Target, an acetyltransferase (GNAT) family protein from Cytobacillus: MEEIGQAIIYQETYIVIKDKVTVAAFTLLSKQSEWDKHIWGSDISSRSLYIHRLAIIPTYMKKGIGRSILTWIQDNEIDKEYLKLDCVSDNIKLNNFYKYNDFELVGVTDGHSKYQKSIKKN

Starting binder, a nanobody (VHH) of 122 residues: QVQLVESGGGLVQAGGSLRLSCAASGRGFSDYGMGWFRQAPGKERDIVAAISKTGGTTYYADSVKGRFTISRDNAKNTVYLQMNSLKPEDTAVYYCNALQFFGGLLIVLLSWGQGTQVTVSS

In silico complex, binder last:
């Protein structure tokens, strides 16, 4: 039943440090928040990991930190089938960032673009 | 949510030894690397030692190599720091936390315990 892995299992905010400087933060939810339920509808199967508030300090933007964080999340999640997130639809930079990182736009709800990406093993 | 409780600090003379303990509660202790950090007054919190989730790989800051040993007991959800040959510059509040190195980044939980004070007198 359970294979013990490197799963991101708890509902926590992470900080990311490079060269002794905090350069990013993000939050991972393995259960939907009330916002996620509003945006996505209820996920009865609980097969999605929700990424919230991924932020990078301006002086470190466009240096691949965002991509590295998304790769880390994907490489370390073993129980979920999808990564899901939303961003404001008219934030051009964020929408382009997620598309560039191979997320699929699956709809717009309440002014927010919804993105998902399959988590594949090998 | 992970809760972390550090203990084992105290006042010790230079050359002495202390063993710190970090009790972790919450889900999936064996799924993460763990580290010890320290913060002296007016200074940034710096990594001291780290250990992989299985215990197979360790890291030590240059200032503590040969004197400190990190270990973990996954059955007890506990991480230890054995500190030998203590010096006054080891004086700090010591913290444990979940961590992982990835692509030149250090990824750490935002939430910290209260820490344990180590004071080394000359």
């Amino acid at each position: 039943m359970e294979e013990i892995g490197q799963a991101i299992i708890y509902q926590e905010t992470y900080i990311v440090i490079k060269d002794k400087v905090t350069v990013a933060a993000f939050t991972l939810l393995s259960k939907q928040s009330e916002w996620d339920k509003h945006i996505w509808g209820s996920d009865i199967s609980s097969r999605s990991l929700y990424i919230h508030r991924l932020a990078i300090i301006p002086t470190y933007m466009k240096k691949g930190i965002g991509r590295s964080i998304l790769t880390w999340i994907q490489d370390n999640e073993i129980d979920k089938e999808y990564l899901k997130l939303d961003c404001v639809s008219d934030n051009i930079k964020l929408n382009n960032f997620y598309k560039y990182n191979d997320f699929e736009l699956v709809g717009v709800t309440d002014g927010h673009s919804k993105y998902q990406k399959s988590i594949k093993k090998n | 949510q992970v809760q972390l409780v550090e203990s084992g600090g105290g006042l010790v003379q230079a050359g002495g030894s202390l063993r710190l303990s970090c009790a972790a509660s919450g889900r999936g202790f064996s799924d993460y690397g763990m580290g010890w950090f320290r913060q002296a007054p007016g200074k940034e919190r710096d990594i001291v030692a780290a250990i992989s989730k299985t215990g197979g790989t360790t890291y030590y800051a240059d200032s503590v190599k040969g004197r400190f040993t990190i270990s973990r007991d996954n059955a007890k959800n506990t991480v230890y720091l054995q500190m030998n040959s203590l010096k006054p510059e080891d004086t700090a509040v010591y913290y444990c936390n979940a961590l992982q190195f990835f692509g030149g980044l250090l990824i750490v939980l935002l939430s910290w315990g209260q820490g344990t004070q180590v004071t080394v007198s000359s």

The site combines the target's N-terminal loop, strands that include Gln11 to Lys18, and a helix bearing Ile65, Ser68, Thr71 and Trp72. In the starting design, the binder's CDR3 loop runs alongside a strand, with Leu106, Val108 and Leu110 making backbone hydrogen bonds to the target's Ile17, Ile15 and Thr13. The binder's Gln100, Phe102 and Ile107 gather around Trp72 on the helix.

Residues are numbered sequentially along each chain, not by an antibody scheme. Nothing here is measured experimentally: the structures and the effects on binding are all computed predictions.

## Trial 1: S30N

What happens when the binder's Ser30, in CDR1, becomes asparagine? The design ranks about level with the start, which remains the current lead. Neither small polar residue keeps a lasting contact with the target, so the swap probably has little to act on.

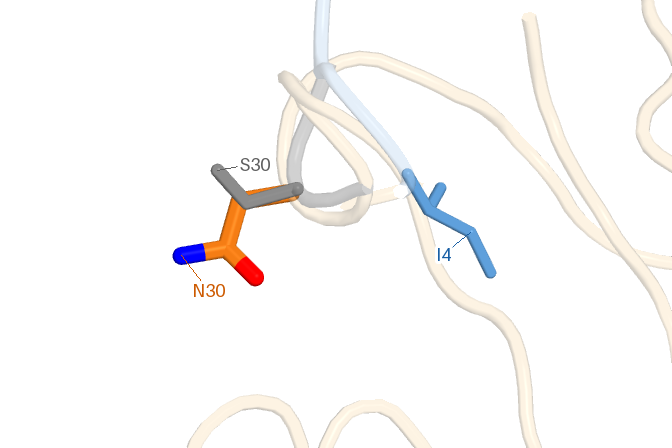
S30N near the target's Ile4, with the old side chain gray, the new one orange and target residues blue, as in all the close-ups. In every panel, a dashed line is a polar contact in that particular model; the text follows the consensus of the predictions, so the two can differ.

## Trial 2: L105W

How does tryptophan fare in place of Leu105 in CDR3? It is predicted to impair binding and is dropped. Leucine rests against the target's Val16, Lys18 and Ile65. Tryptophan keeps these, reaches Val23 and Tyr60, and hydrogen-bonds to Ser68, but the binder moves on the target. The bulky ring may fit only by disturbing an arrangement that suits the rest of the loop.

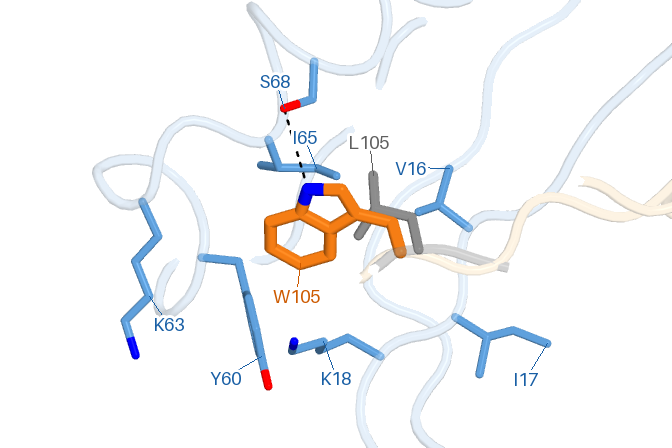
L105W with the target's Val16, Ile17, Lys18, Tyr60, Lys63, Ile65 and Ser68.

## Trial 3: I107Y

What does tyrosine do at CDR3's Ile107? Predicted binding is essentially unchanged, and the mutation is not kept. Isoleucine touches the target's Tyr14 and Trp72. Tyrosine gives up Tyr14, keeps Trp72, adds Val16, Phe26 and Ile69, and hydrogen-bonds to the backbone of Ser68. Elsewhere, the binder's Arg27 gains a salt bridge to the target's Glu12, while its Phe102 loses Ser68. This hydrophobic hollow seems to accept a ring without rewarding it.

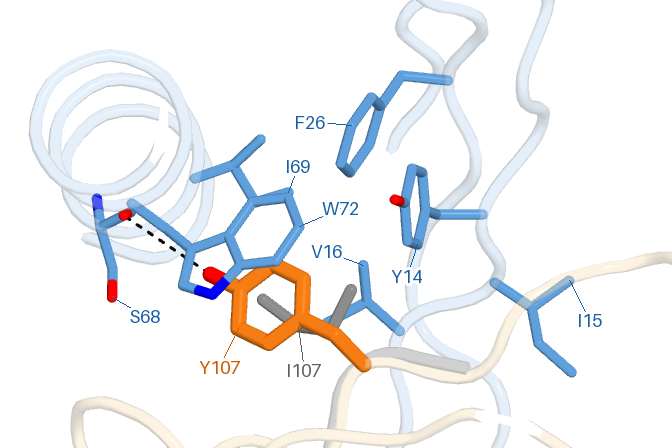
I107Y among the target's Tyr14, Ile15, Val16, Phe26, Ser68, Ile69 and Trp72.

## Trial 4: L110E

What follows from replacing Leu110, late in CDR3, with glutamate? The design ranks higher and becomes the current lead. Both residues make the same backbone hydrogen bond to the target's Thr13 and lie against Thr13 and Ile15, so the local contacts do not explain the gain. The binder does settle differently: its Val2 and Tyr32 meet the target's Ile9, and its Asp46 meets Lys20, although its Gln100 loses the hydrogen bond to Trp72.

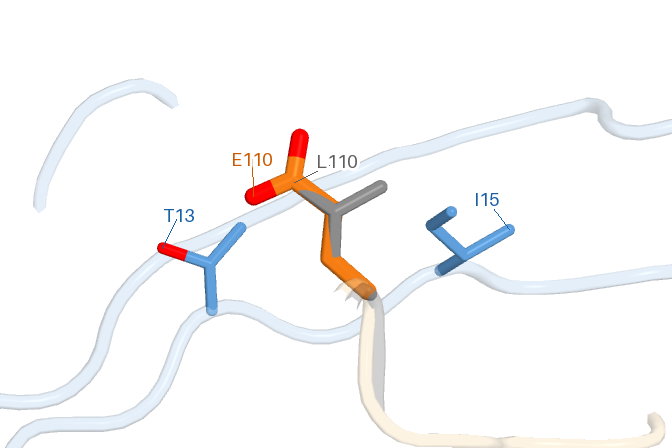
L110E beside the target's Thr13 and Ile15.

## Trial 5: Y32D

What if Tyr32 in CDR1 becomes aspartate? By the model, this variant is less likely to bind, so tyrosine stays. Its ring lies against the target's Gln6 and Ile9, whereas the short, charged aspartate holds no contact. The binder repositions, and its Val2 and Asp46 lose their partners too. New hydrogen bonds from its Gln100 to the target's Trp72 and Asn76 do not compensate, suggesting that the ring helps anchor the binder on the N-terminal loop.

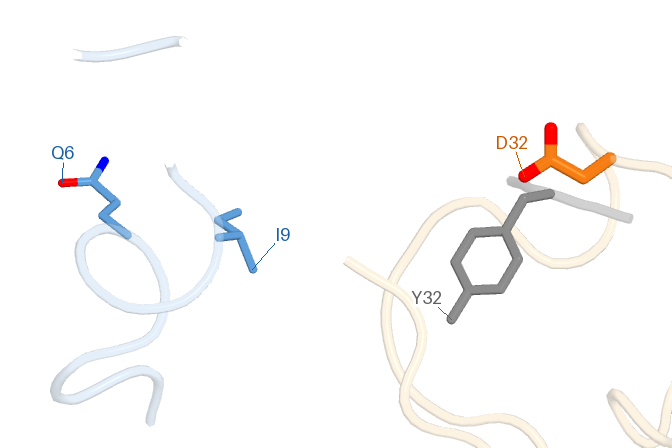
Y32D with the target's Gln6 and Ile9.

## Trial 6: F101M

How does methionine compare with Phe101 in CDR3? The mutation is predicted to boost binding, and it joins L110E in the current lead. Phenylalanine has no settled contact with the target. Methionine nestles against the target's Ile4 and forms a backbone-to-backbone hydrogen bond with it. A flexible, unbranched hydrophobic chain may let the two backbones approach more closely than a rigid ring does.

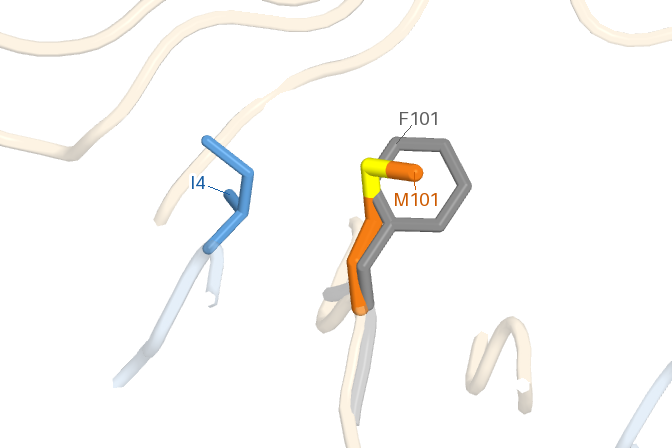
F101M next to the target's Ile4.

## Trial 7: L109K

What is the effect of lysine at CDR3's Leu109? The design ranks about the same, and leucine is retained. Both side chains lie against the target's Glu12 and Tyr14, with lysine's long hydrocarbon stem plausibly standing in for leucine. The binder also moves, trading the contacts its Val2 and Tyr32 make at Ile9 and Glu12 for others: its Phe37 and Ile47 reach the target's Ile17, and its Asp62 forms a salt bridge with Lys20.

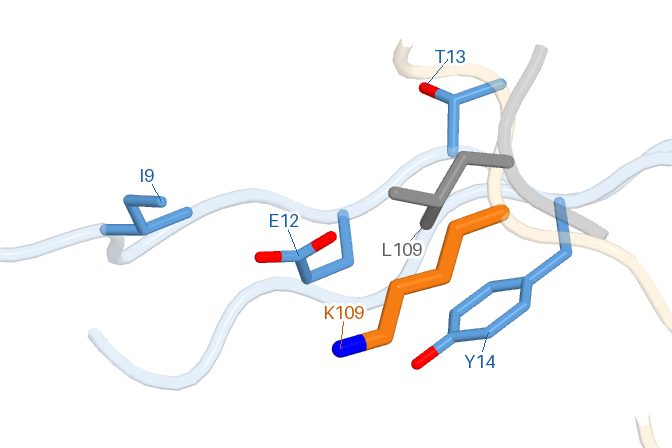
L109K with the target's Ile9, Glu12, Thr13 and Tyr14.

## Trial 8: S52D

Does aspartate at Ser52, in CDR2, change the picture? Predicted binding holds steady, and the mutation is left behind. Serine only grazes the target's Ile4, while aspartate sits more fully against it, and the binder's Met101 picks up the target's Glu3. A carboxylate is a poor partner for a hydrophobic side chain, which may be why the closer contact brings no benefit.

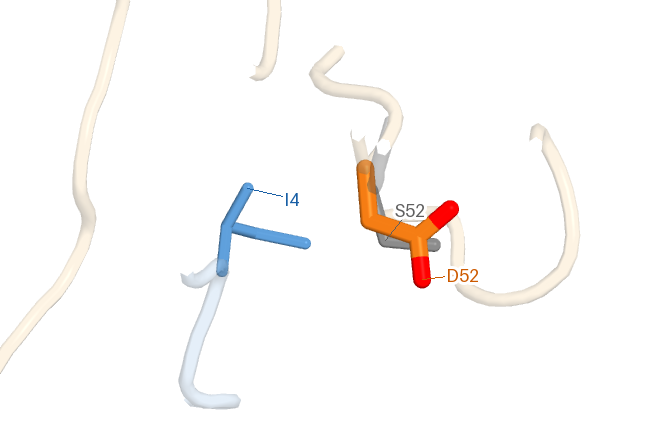
S52D near the target's Ile4.

## Trial 9: L109S

How does serine fare at Leu109? It is predicted to diminish binding sharply and is discarded. Serine stays in touch with the target's Glu12 and even hydrogen-bonds to it, but no longer reaches Tyr14. The binder's Val2 also lets go of the target's Ile9 and Glu12. Lysine loses those Val2 contacts too without a net penalty, so the likelier cause is a side chain too short to cover the Tyr14 ring.

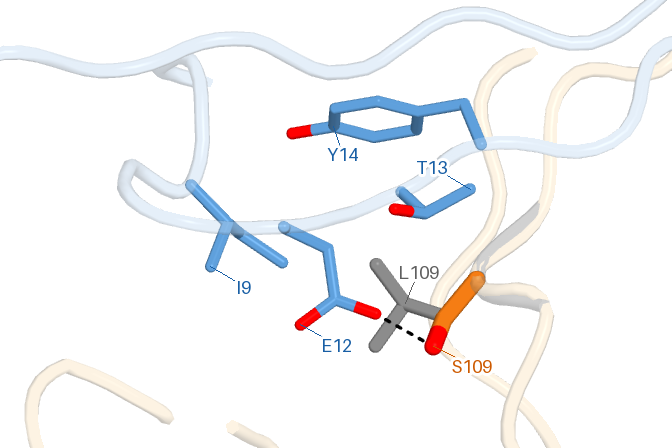
L109S with the target's Ile9, Glu12, Thr13 and Tyr14.

## Trial 10: L105A

What happens when Leu105 is trimmed to alanine? The design ranks lower, so leucine remains. In the current lead, leucine touches the target's Val16 and Lys18, while alanine reaches only Lys18. The binder's Phe102 also comes away from Thr71 and Trp72 on the helix, and new hydrogen bonds involving its Gln1 and Gly103 do not make up the difference. Taken with the tryptophan trial, this suggests a spot sized for a medium hydrophobic residue.

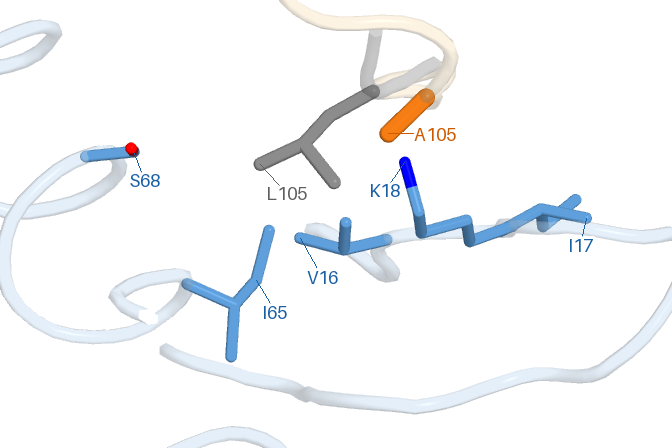
L105A with the target's Val16, Ile17, Lys18, Ile65 and Ser68.

## Trial 11: D31S

What comes of swapping Asp31 in CDR1 for serine? The model finds it about as likely to bind, and the current lead stands. Either residue makes a backbone-to-backbone hydrogen bond with the target's Ala7, so the side chain and its charge probably matter little. An added contact between the binder's Phe102 and the target's Glu3 brings no evident advantage.

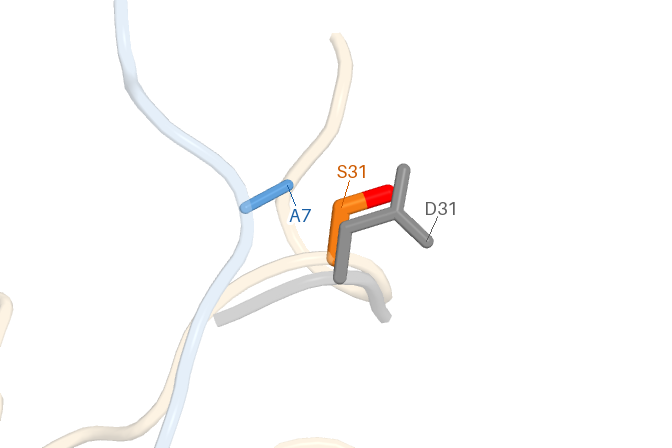
D31S beside the target's Ala7.

## Trial 12: Q100S

And what of serine in place of Gln100 in CDR3? It is predicted to improve binding and is carried forward with F101M/L110E as the current lead. Glutamine touches the target's Gly5, Gln6 and Trp72 and hydrogen-bonds to the backbone of Gln6. Serine keeps contact with Gln6 and Trp72, but its hydrogen bond goes to Trp72. A compact polar group may fit better between the N-terminal loop and the helix, while still pairing with the tryptophan.

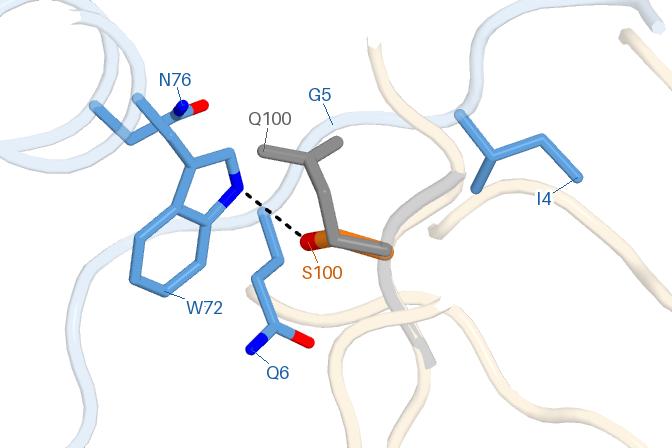
Q100S with the target's Ile4, Gly5, Gln6, Trp72 and Asn76.

## Trial 13: L106I

Does it matter whether CDR3 carries leucine or isoleucine at 106? The ranking hardly moves, and Leu106 stays. Isoleucine loses leucine's side-chain contacts with the target's Met1 and Ile17 but preserves the backbone hydrogen bond to Ile17, while the binder's Leu99 gains the target's Ile4. The strand pairing may count for more here than the side chain's exact shape.

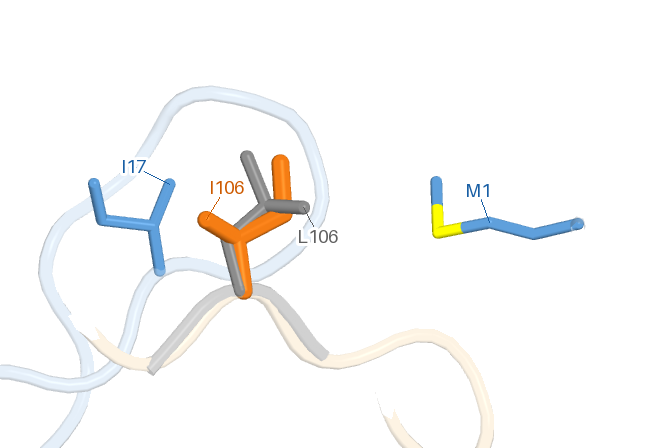
L106I with the target's Met1 and Ile17.

## Trial 14: T58G

What does changing Thr58 in CDR2 to glycine do? Predicted binding is much the same, so the mutation is not adopted. Threonine just brushes the target's Glu2, and glycine has no persistent contact. So faint a touch at the edge of the site probably contributes little.

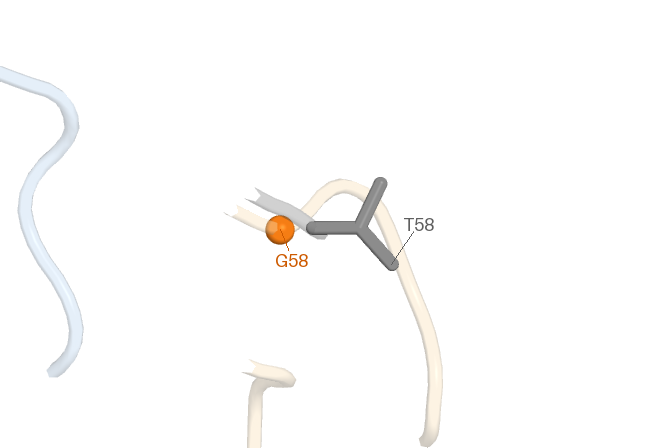
T58G, with no target residue close enough to be drawn.

## Trial 15: G103S

How does the design respond to serine at Gly103 in CDR3? It ranks alongside the current lead, which keeps its glycine. Glycine skims the target's Glu3, and serine skims both Glu3 and Ser68. The loop appears to have room for a small side chain, but the hydroxyl finds no firm partner.

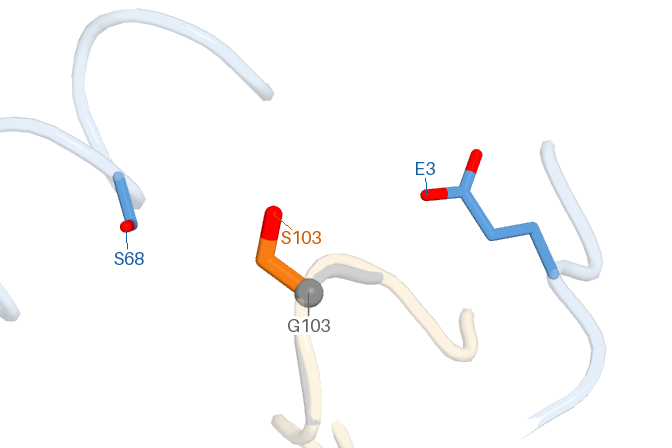
G103S near the target's Glu3 and Ser68.

## Trial 16: G104W

What about tryptophan at the neighboring Gly104? By the model, binding is neither more nor less likely, and the mutation is set aside. Glycine lightly touches the target's Ile17 and Lys18, and the large ring adds only a glancing contact with Met1, suggesting that it stays mostly exposed. The binder's Ser100 gains a hydrogen bond to the backbone of the target's Ile4, while its Leu106 loses side-chain contact with Ile17.

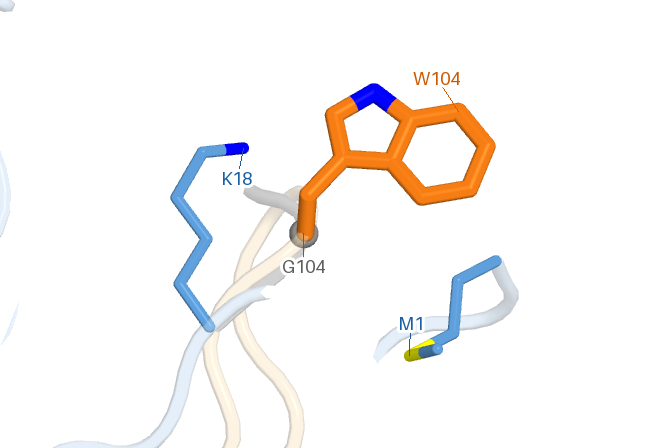
G104W with the target's Met1 and Lys18.

## Trial 17: E110L

What happens if Glu110 returns to leucine? The design ranks about the same, and glutamate stays. Both residues again hydrogen-bond through the backbone to the target's Thr13 and rest against Thr13 and Ile15. Glutamate's earlier advantage does not reappear with Ser100 and Met101 present, so it may depend on the surrounding sequence more than on any need for a charge here.

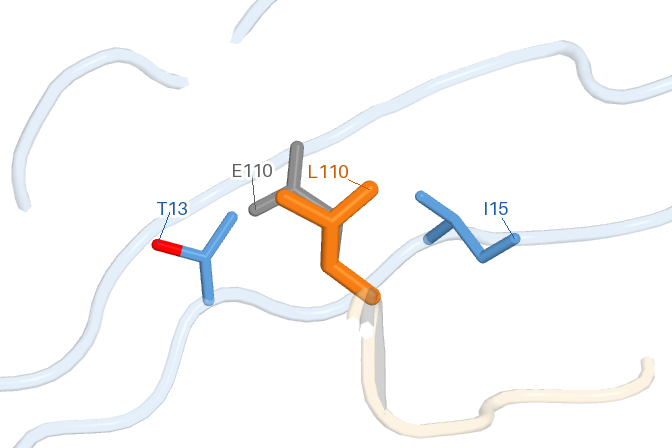
E110L beside the target's Thr13 and Ile15.

## The final design

Which design comes out best? It is Q100S/F101M/L110E, which ranks far higher than the start and has a confidently predicted interface.

Final sequence: QVQLVESGGGLVQAGGSLRLSCAASGRGFSDYGMGWFRQAPGKERDIVAAISKTGGTTYYADSVKGRFTISRDNAKNTVYLQMNSLKPEDTAVYYCNALSMFGGLLIVLESWGQGTQVTVSS

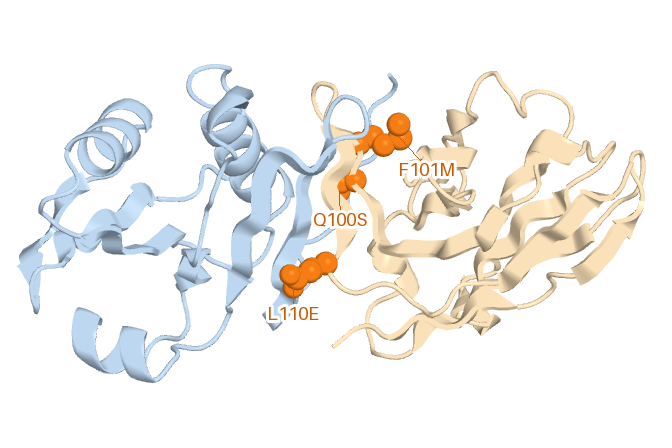
The final complex, with the target pale blue, the binder pale orange and the side chains that differ from the start as orange spheres.

What does this target want from a binder? The predictions favor a CDR3 that pairs like a strand, with the backbone at binder positions 106, 108 and 110 bonded to the target's Ile17, Ile15 and Thr13. Leucine or isoleucine serves at 106, and glutamate or leucine at 110 in the final setting. Between these, the model prefers a medium hydrophobic residue at 105 and a side chain at 109 long enough to cover the target's Tyr14, such as leucine or lysine. Isoleucine or tyrosine suits the hydrophobic hollow at 107.

At the helix and N-terminal loop, the predictions favor a small polar serine at binder position 100 against the target's Trp72, a flexible methionine at 101 against Ile4, and tyrosine at 32 against Gln6 and Ile9. The binder's Phe102 covers the helix and its Val108 lies against Ile15, though neither is varied. The substitutions tried at 30, 31, 52, 58, 103 and 104 make little predicted difference.

The changes to avoid, by the model, are a very large or very small residue at 105, aspartate at 32 and, above all, a short polar residue at 109. An extra hydrogen bond is not predicted to repay the loss of a well-fitted hydrophobic contact.